# Tuning a minibinder against an NTF2 family protein

The starting design is a 63-residue minibinder with two helices and two strands, and its strands pair with strands of the target, a nuclear transport factor 2 (NTF2) family protein from Microbacterium proteolyticum.

Target sequence: MGSRGALSGRLPVADGEPVASVAYSVLRRDWANGTTTPVPSSSPDDRARVIAAAWAAEEQLLTPGVRGDSAALRRLLAEDFVEIGQSGRRWTRDDIIAALVSDPGRGGGELSEREARRLAPALVLLHYLLRLDGRNSRRTSIWRSEPEPRCVFHQGTPVP

Starting binder: QPYDPEENRAAIDEILRRARANSRDFEVIYGYDEEEDRFIFLFEFRDPAKAEVLARRLARLRQ

The two are predicted to dock like this:
């Protein structure tokens, strides 16, 4: 019994989500040298877990039900959240919540070209390409991960 | 040393080969921890049993 193939391509945020994830990491010098730096058995890849939590939270923000729910948005957006709109307008958390609650749109979209960088122990930078309604945009989000993921910054740039 | 996405990809290819992983079982998201200079990999599965198998194999690579 061979393994079943995963669905080809990326799993859509709105329809099918992965039900399990595994995080792993390796020091770059260990990769370069072919060495293994010992880690405690009780210290799994906490850094990768922080990044995974940021992705899960980003995908929640794209979920149609969440976008119309001000309480959910307040749990996911930091009090000091700022978004730079595609026109260059600066939006606060309250601005975004008011806009989304009154016109949530469909949400969803396909995320691709996902990259993440952990900038500090509790601070994650995400990049991805969003295809939504036939349009592409490159997205950047910054998430504060403690005590729970809160987005502090978002910016989207249209791809011509 | 600046982060190079091709180096990250080479690392995951080798890790999956050593773990005897089937790339059809998951999607991988590449990551980098700039503070620790550490490659990070996130494997997303539809089948939790296969996730558990890969997790155990990856843990053995660290021994």
């Amino acid at each position: 019994m061979g393994s079943r193939g995963a669905l080809s391509g990326r799993l859509p945020v709105a329809d099918g989500e992965p039900v399990a994830s595994v995080a792993y990491s390796v020091l770059r010098r260990d990769w370069a040298n072919g060495t293994t730096t010992p880690v405690p058995s009780s210290s799994p890849d906490d850094r990768a877990r922080v990044i995974a939590a940021a992705w899960a939270a980003e995908e929640q923000l794209l979920t149609p039900g969440v976008r119309g729910d001000s309480a959910a948005l307040r749990r996911l957006l930091a009090e000091d959240f700022v978004e730079i709109g595609q026109s260059g307008r600066r939006w606060t958390r309250d601005d975004i919540i008011a806009a989304l609650v009154s016109d949530p749109g469909r949400g969803g979209g396909e995320l691709s070209e996902r990259e993440a960088r952990r900038l500090a122990p509790a601070l994650v930078l995400l990049h991805y390409l969003l295809r939504l309604d036939g349009r592409n945009s490159r997205r950047t989000s910054i998430w504060r991960s403690e005590p729970e993921p809160r987005c502090v910054f978002h910016q989207g740039t249209p791809v011509p | 040393q600046p982060y190079d996405p091709e180096e990250n990809r080479a690392a995951i290819d080798e890790i999956l080969r050593r773990a005897r992983a089937n790339s059809r079982d998951f999607e991988v998201i590449y990551g980098y921890d700039e503070e620790e200079d550490r490659f990070i990999f996130l494997f997303e599965f539809r089948d939790p049993a296969k996730a558990e198998v890969l997790a155990r194999r990856l843990a053995r690579l660290r021994q």

The binder's second strand runs along target Val19 to Arg28, making backbone hydrogen bonds and laying Phe39, Phe41 and Phe43 against that stretch. Its first strand pairs with target Ala116 and Arg118, while its helices cover target Trp31, Tyr24 and Val22.

All structures and binding effects here are model predictions, and experiments might show something different. Each variant is built on the best design so far, called the reference, and compared with it.

## 1. Phe43 to Lys

Changing Phe43 to Lys gives a predicted loss. The original second-strand ring rests against target Val22, whereas the variant cannot be placed reliably. A charged side chain probably suits this nonpolar spot poorly.

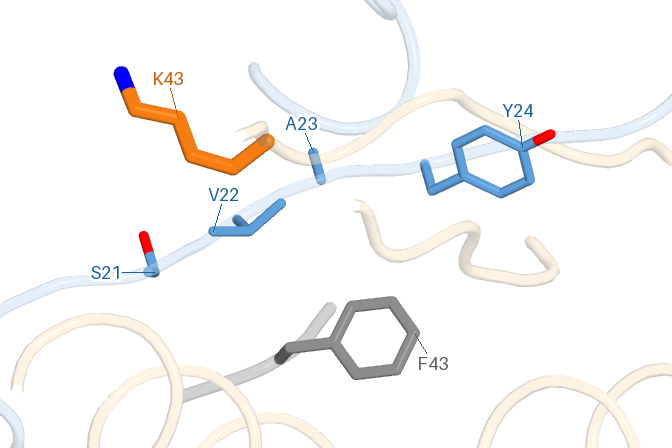
Phe43 to Lys, overlaid on the reference pose, with the old side chain gray, the new one orange and target Ser21 to Tyr24 blue. These views use one predicted model apiece and draw its polar contacts as dashes; only those that persist from model to model count as bonds in the text.

## 2. Gly31 to Arg

Gly31 to Arg, in the first strand, also brings a predicted loss. The glycine only grazes target Ala116, and with arginine no dependable binding arrangement emerges. There may be too little room for a long, charged side chain.

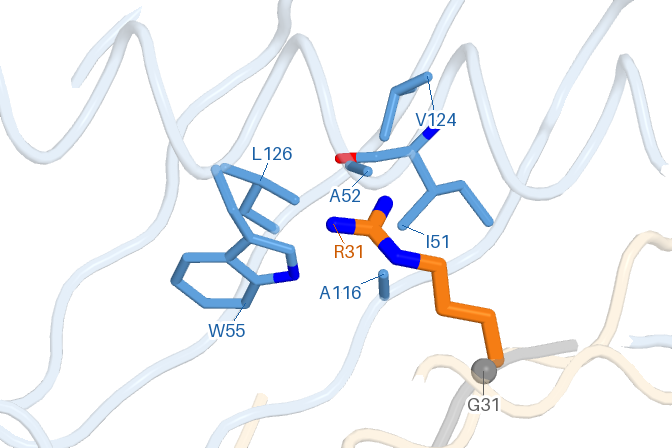
Gly31 to Arg, overlaid on the reference pose near target Ile51, Trp55 and Ala116.

## 3. Ala10 to Val and Asp25 to Glu

Together, Ala10 to Val and Asp25 to Glu leave predicted binding about level. Position 10, in the first helix, loses its contact with target Trp31, but the binder shifts and brings its Ile15 and Arg18 against that ring, perhaps compensating. Loop position 25 has no lasting contact in either form.

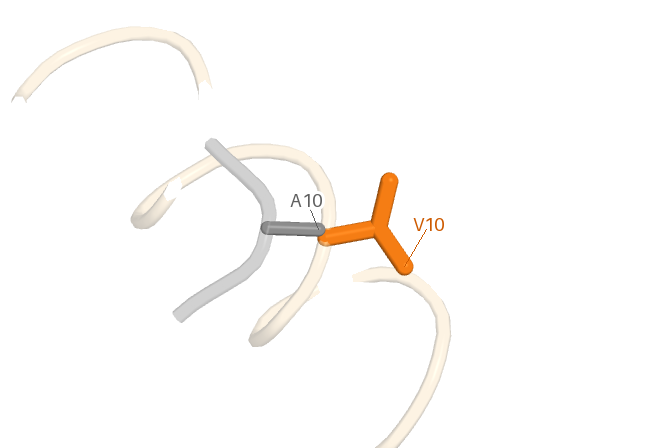
Ala10 to Val, with the old binder overlaid on the new pose.

## 4. Asn22 to Tyr and Arg62 to His

The prediction hardly moves for Asn22 to Tyr with Arg62 to His. Loop position 22 stays out of the interface. In the second helix, Arg62 touches target Tyr24 and forms a salt bridge with Asp45. In the shifted pose, histidine instead meets target Trp31 and Gly34 and hydrogen-bonds to the Thr35 backbone, apparently an even trade.

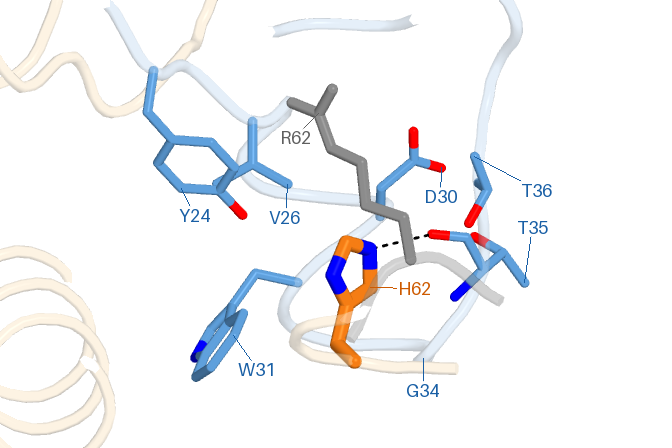
Arg62 to His near target Tyr24, Trp31 and Thr35, with the old binder overlaid on the new pose.

## 5. Asp25 to Asn and Arg46 to Val

Two loop mutations, Asp25 to Asn and Arg46 to Val, produce no clear predicted change. Val46 settles against target Gly16, which the arginine only brushes, and the previously free position 25 skims target Val13 and Asp15. The binder also moves, gaining backbone pairing with target Leu11 but losing some bonds to target Arg28.

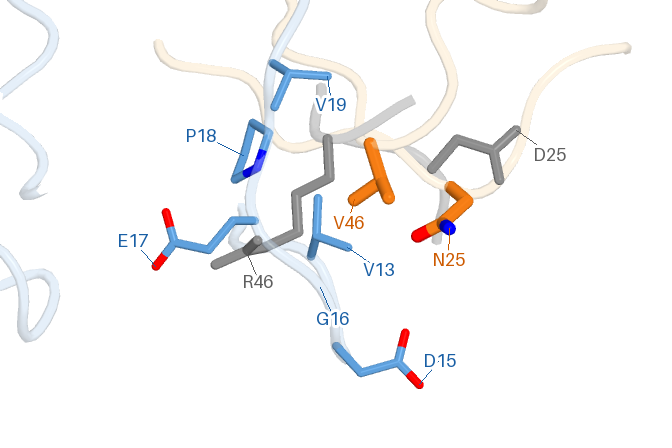
Arg46 to Val and Asp25 to Asn near target Val13, Asp15 and Gly16, with the old binder overlaid on the new pose.

## 6. Phe39 to Tyr

Phe39 to Tyr is predicted to be roughly neutral. Despite a shift in pose, either ring lies against target Val26, Arg28 and Trp31, and the backbone bond to Val26 holds. This second-strand site seems to tolerate the hydroxyl without benefiting from it.

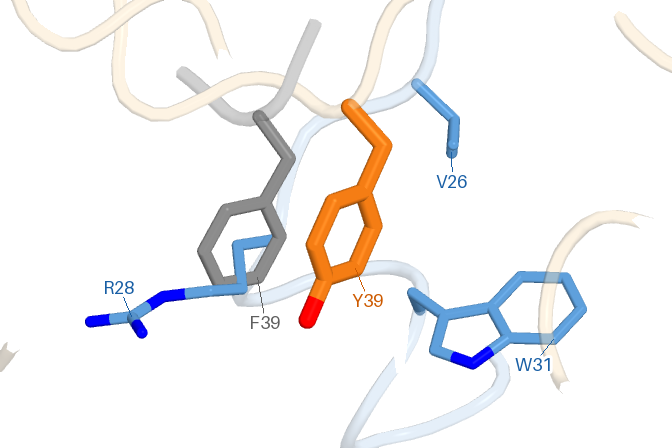
Phe39 to Tyr beside target Val26, Arg28 and Trp31.

## 7. Phe43 to Arg

A predicted loss follows from Phe43 to Arg. As with lysine, a design that sits against target Val22 gives way to one whose placement is uncertain. Both replacements are flexible and positive, suggesting that the site prefers a nonpolar partner.

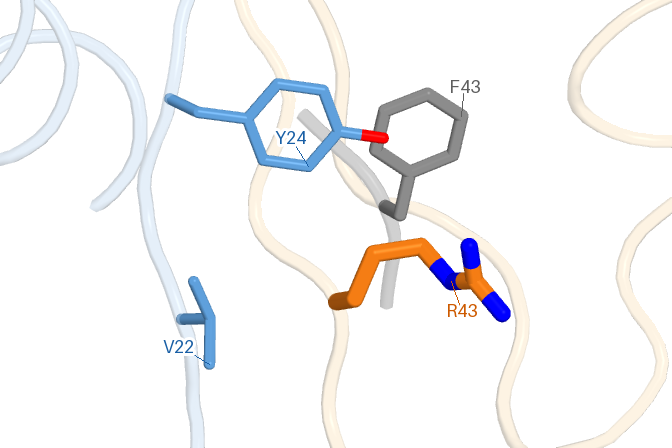
Phe43 to Arg beside target Val22 and Tyr24.

## 8. Asp33 to Asn

Mutating Asp33 to Asn leads to a predicted loss. This first-strand aspartate forms salt bridges with target Arg47 and Arg118, and the variant has no trustworthy pose. Asparagine is similar in size but neutral, so the missing charge is the likely cause.

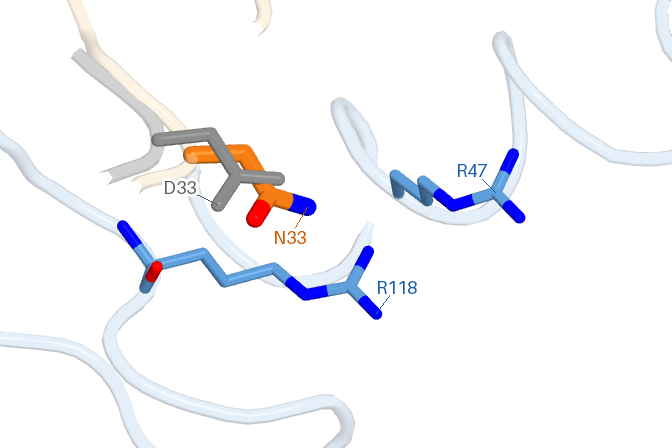
Asp33 to Asn with target Arg47 and Arg118.

## 9. Asp33 to Gln

Asp33 to Gln is a predicted loss as well. Again the binder's position is unresolved. Extra reach apparently does not let a neutral amide replace a carboxylate beside the two target arginines.

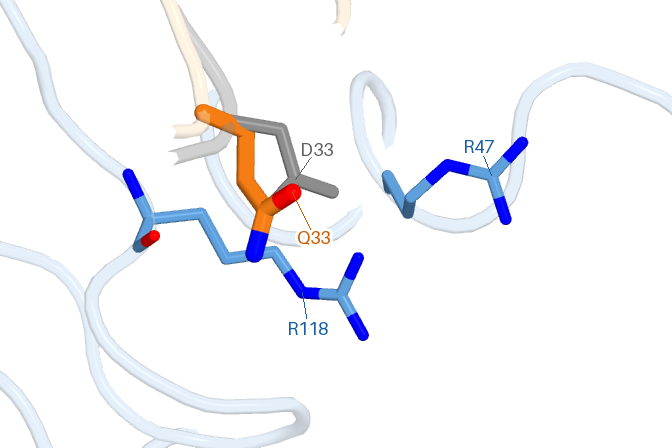
Asp33 to Gln, overlaid on the reference pose near target Arg47 and Arg118.

## 10. Glu34 to Arg

With Glu34 to Arg, predicted binding stays about the same. The loop glutamate only skims target Arg118. As the pose shifts, arginine adds a salt bridge to target Glu115 and a backbone bond to Ala116, so the contacts alone do not explain the flat result.

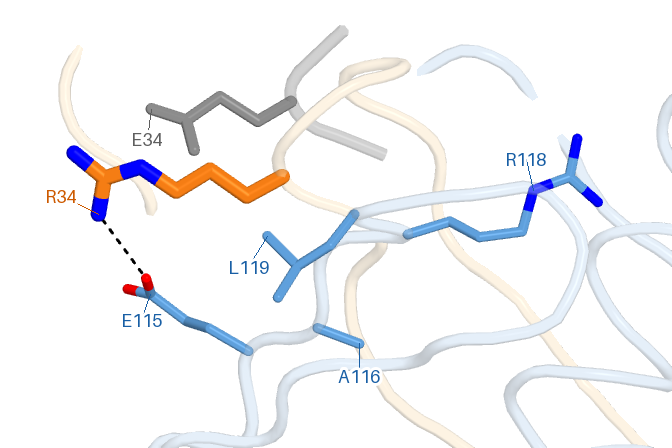
Glu34 to Arg near target Glu115, Ala116 and Arg118.

## 11. Leu42 to Tyr

Leu42 to Tyr makes little predicted difference. The second-strand leucine touches target Ala23 and Ala52, while tyrosine lies along the target helix and hydrogen-bonds to the backbone of Ala48 and Ala52. Losses elsewhere, including binder Ala10's contact with target Trp31, may offset this.

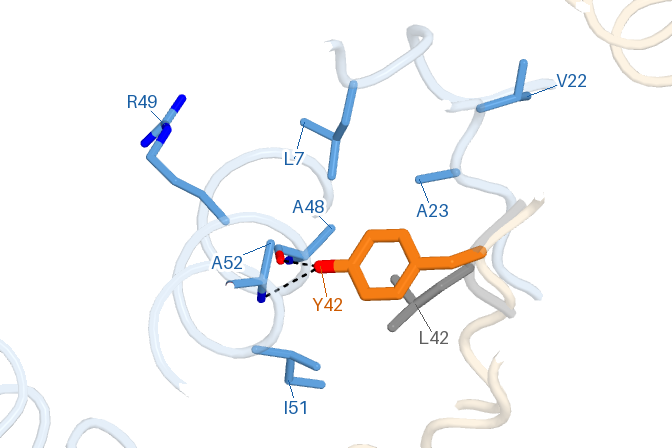
Leu42 to Tyr among target Ala23, Ala48, Ile51 and Ala52.

## 12. Glu34 to Gln and Leu58 to Met

Pairing Glu34 to Gln with Leu58 to Met leaves the prediction essentially unchanged. Gln34 gains a backbone bond to target Ala116, and Met58, in the second helix, keeps leucine's contact with target Tyr24. An accompanying shift costs some bonds to target Arg28. The starting design remains the reference.

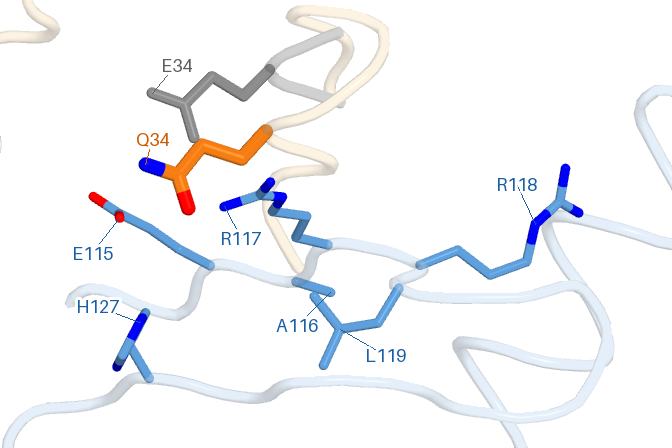
Glu34 to Gln beside target Glu115 to Leu119.

## 13. Glu35 to Asp

Shortening Glu35 to Asp yields a predicted gain, and this variant becomes the reference. The loop residue goes from brushing target Arg118 to brushing Leu119 through Pro121, which explains little. The benefit may be indirect, since binder Tyr3 now meets target Arg117 and binder Glu27 forms a salt bridge with target Arg114.

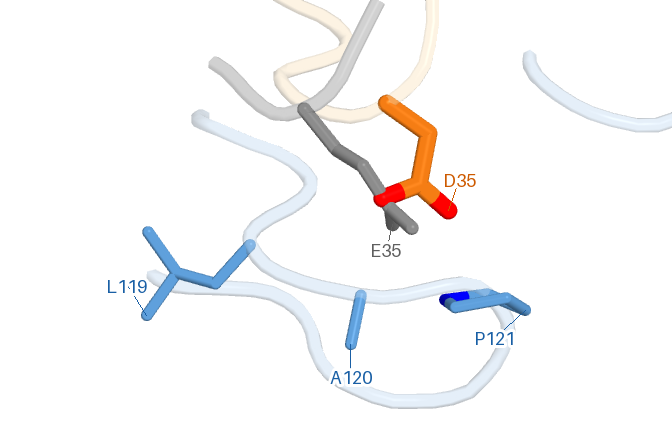
Glu35 to Asp near target Leu119, Ala120 and Pro121.

## 14. Glu34 to Leu

Added on top of Asp35, Glu34 to Leu gives a large predicted gain and is carried forward. In the Asp35 design, Glu34 has a salt bridge with target Arg117 and a backbone bond to Arg118. Leucine instead lies across target Glu115, Ala116 and Arg117, bonding to the Ala116 backbone as the binder shifts.

Arginine and glutamine make that same bond without a gain, so nonpolar packing may be the difference. However, neither is tried alongside Asp35.

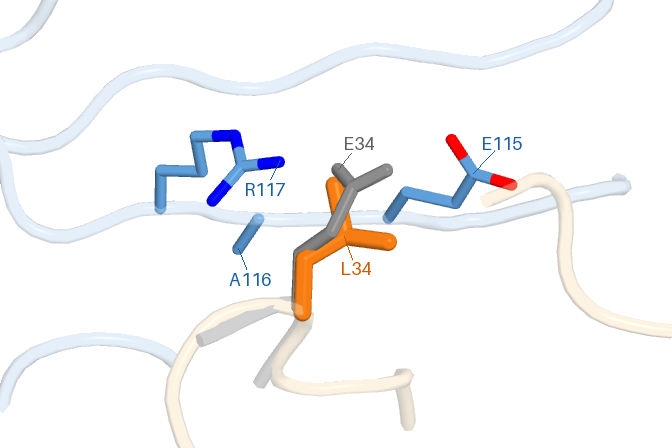
Glu34 to Leu beside target Glu115, Ala116 and Arg117, with the old binder overlaid on the new pose.

## 15. Glu44 to Ser and Arg62 to Gln

Combining Glu44 to Ser with Arg62 to Gln causes a large predicted loss. The small serine gives up the second strand's contact with target Pro18. Gln62 leaves target Tyr24, Ser25 and Asp45 for Ser3 and Arg4. Neither mutation is tested alone, so either or both could be responsible.

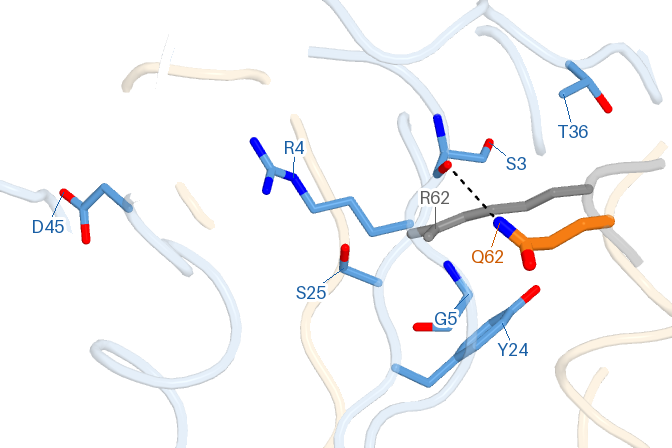
Arg62 to Gln with target Ser3, Arg4, Tyr24 and Asp45.

## 16. Phe41 to Trp and Arg62 to Ile

Phe41 to Trp with Arg62 to Ile delivers a predicted gain, and both are kept. Position 41 retains its backbone bond to target Tyr24, but its larger ring now rests on Val26 and Pro38. Ile62 gives up the salt bridge to target Asp45 and also meets Pro38, as does binder Ile15. This nonpolar cluster plausibly explains the gain, though the two mutations' shares cannot be separated.

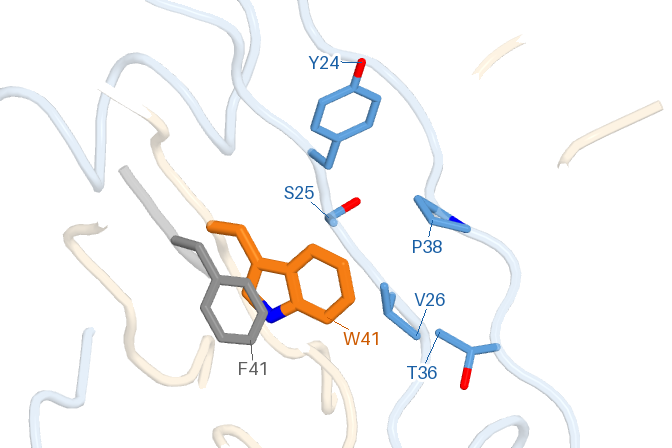
Phe41 to Trp beside target Tyr24, Val26 and Pro38.

## What this target wants

The best design carries Leu34, Asp35, Trp41 and Ile62. It shows a large predicted gain over the start and has a confidently modelled interface.

Final binder: QPYDPEENRAAIDEILRRARANSRDFEVIYGYDLDEDRFIWLFEFRDPAKAEVLARRLARLIQ

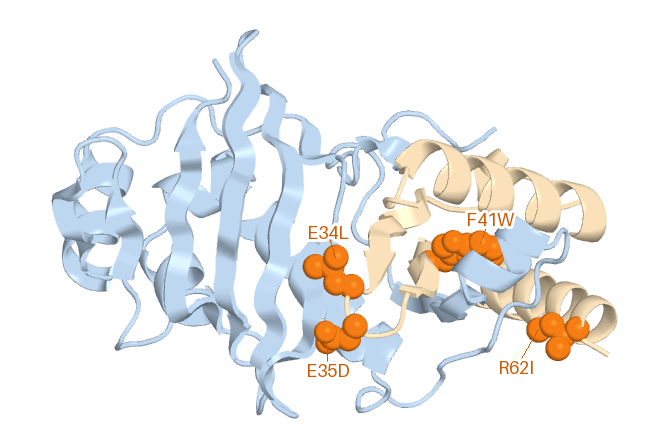
The final complex, with the target pale blue, the binder pale orange and the changed side chains as orange spheres.

The predictions favor backbone pairing along target Val19 to Arg28 and at Arg114 and Ala116. On the binder's second strand, they favor aromatic side chains: Phe or Tyr at 39, Phe at 43, and Trp at 41, partnered by helix residue Ile62 around target Pro38. Binder position 42 accepts Leu or Tyr.

Around the turn between the strands, they favor a nonpolar residue flanked by acids. In the final model, Leu34 covers target Glu115 to Arg117, Asp33 pairs with target Arg47, and Asp35 with target Arg47 and Arg117.

The predictions argue against positive side chains at binder position 43, arginine at 31, neutral amides at 33, and Ser44 combined with Gln62. They also caution against trusting a new polar bond on its own, since several variants add one with no predicted gain.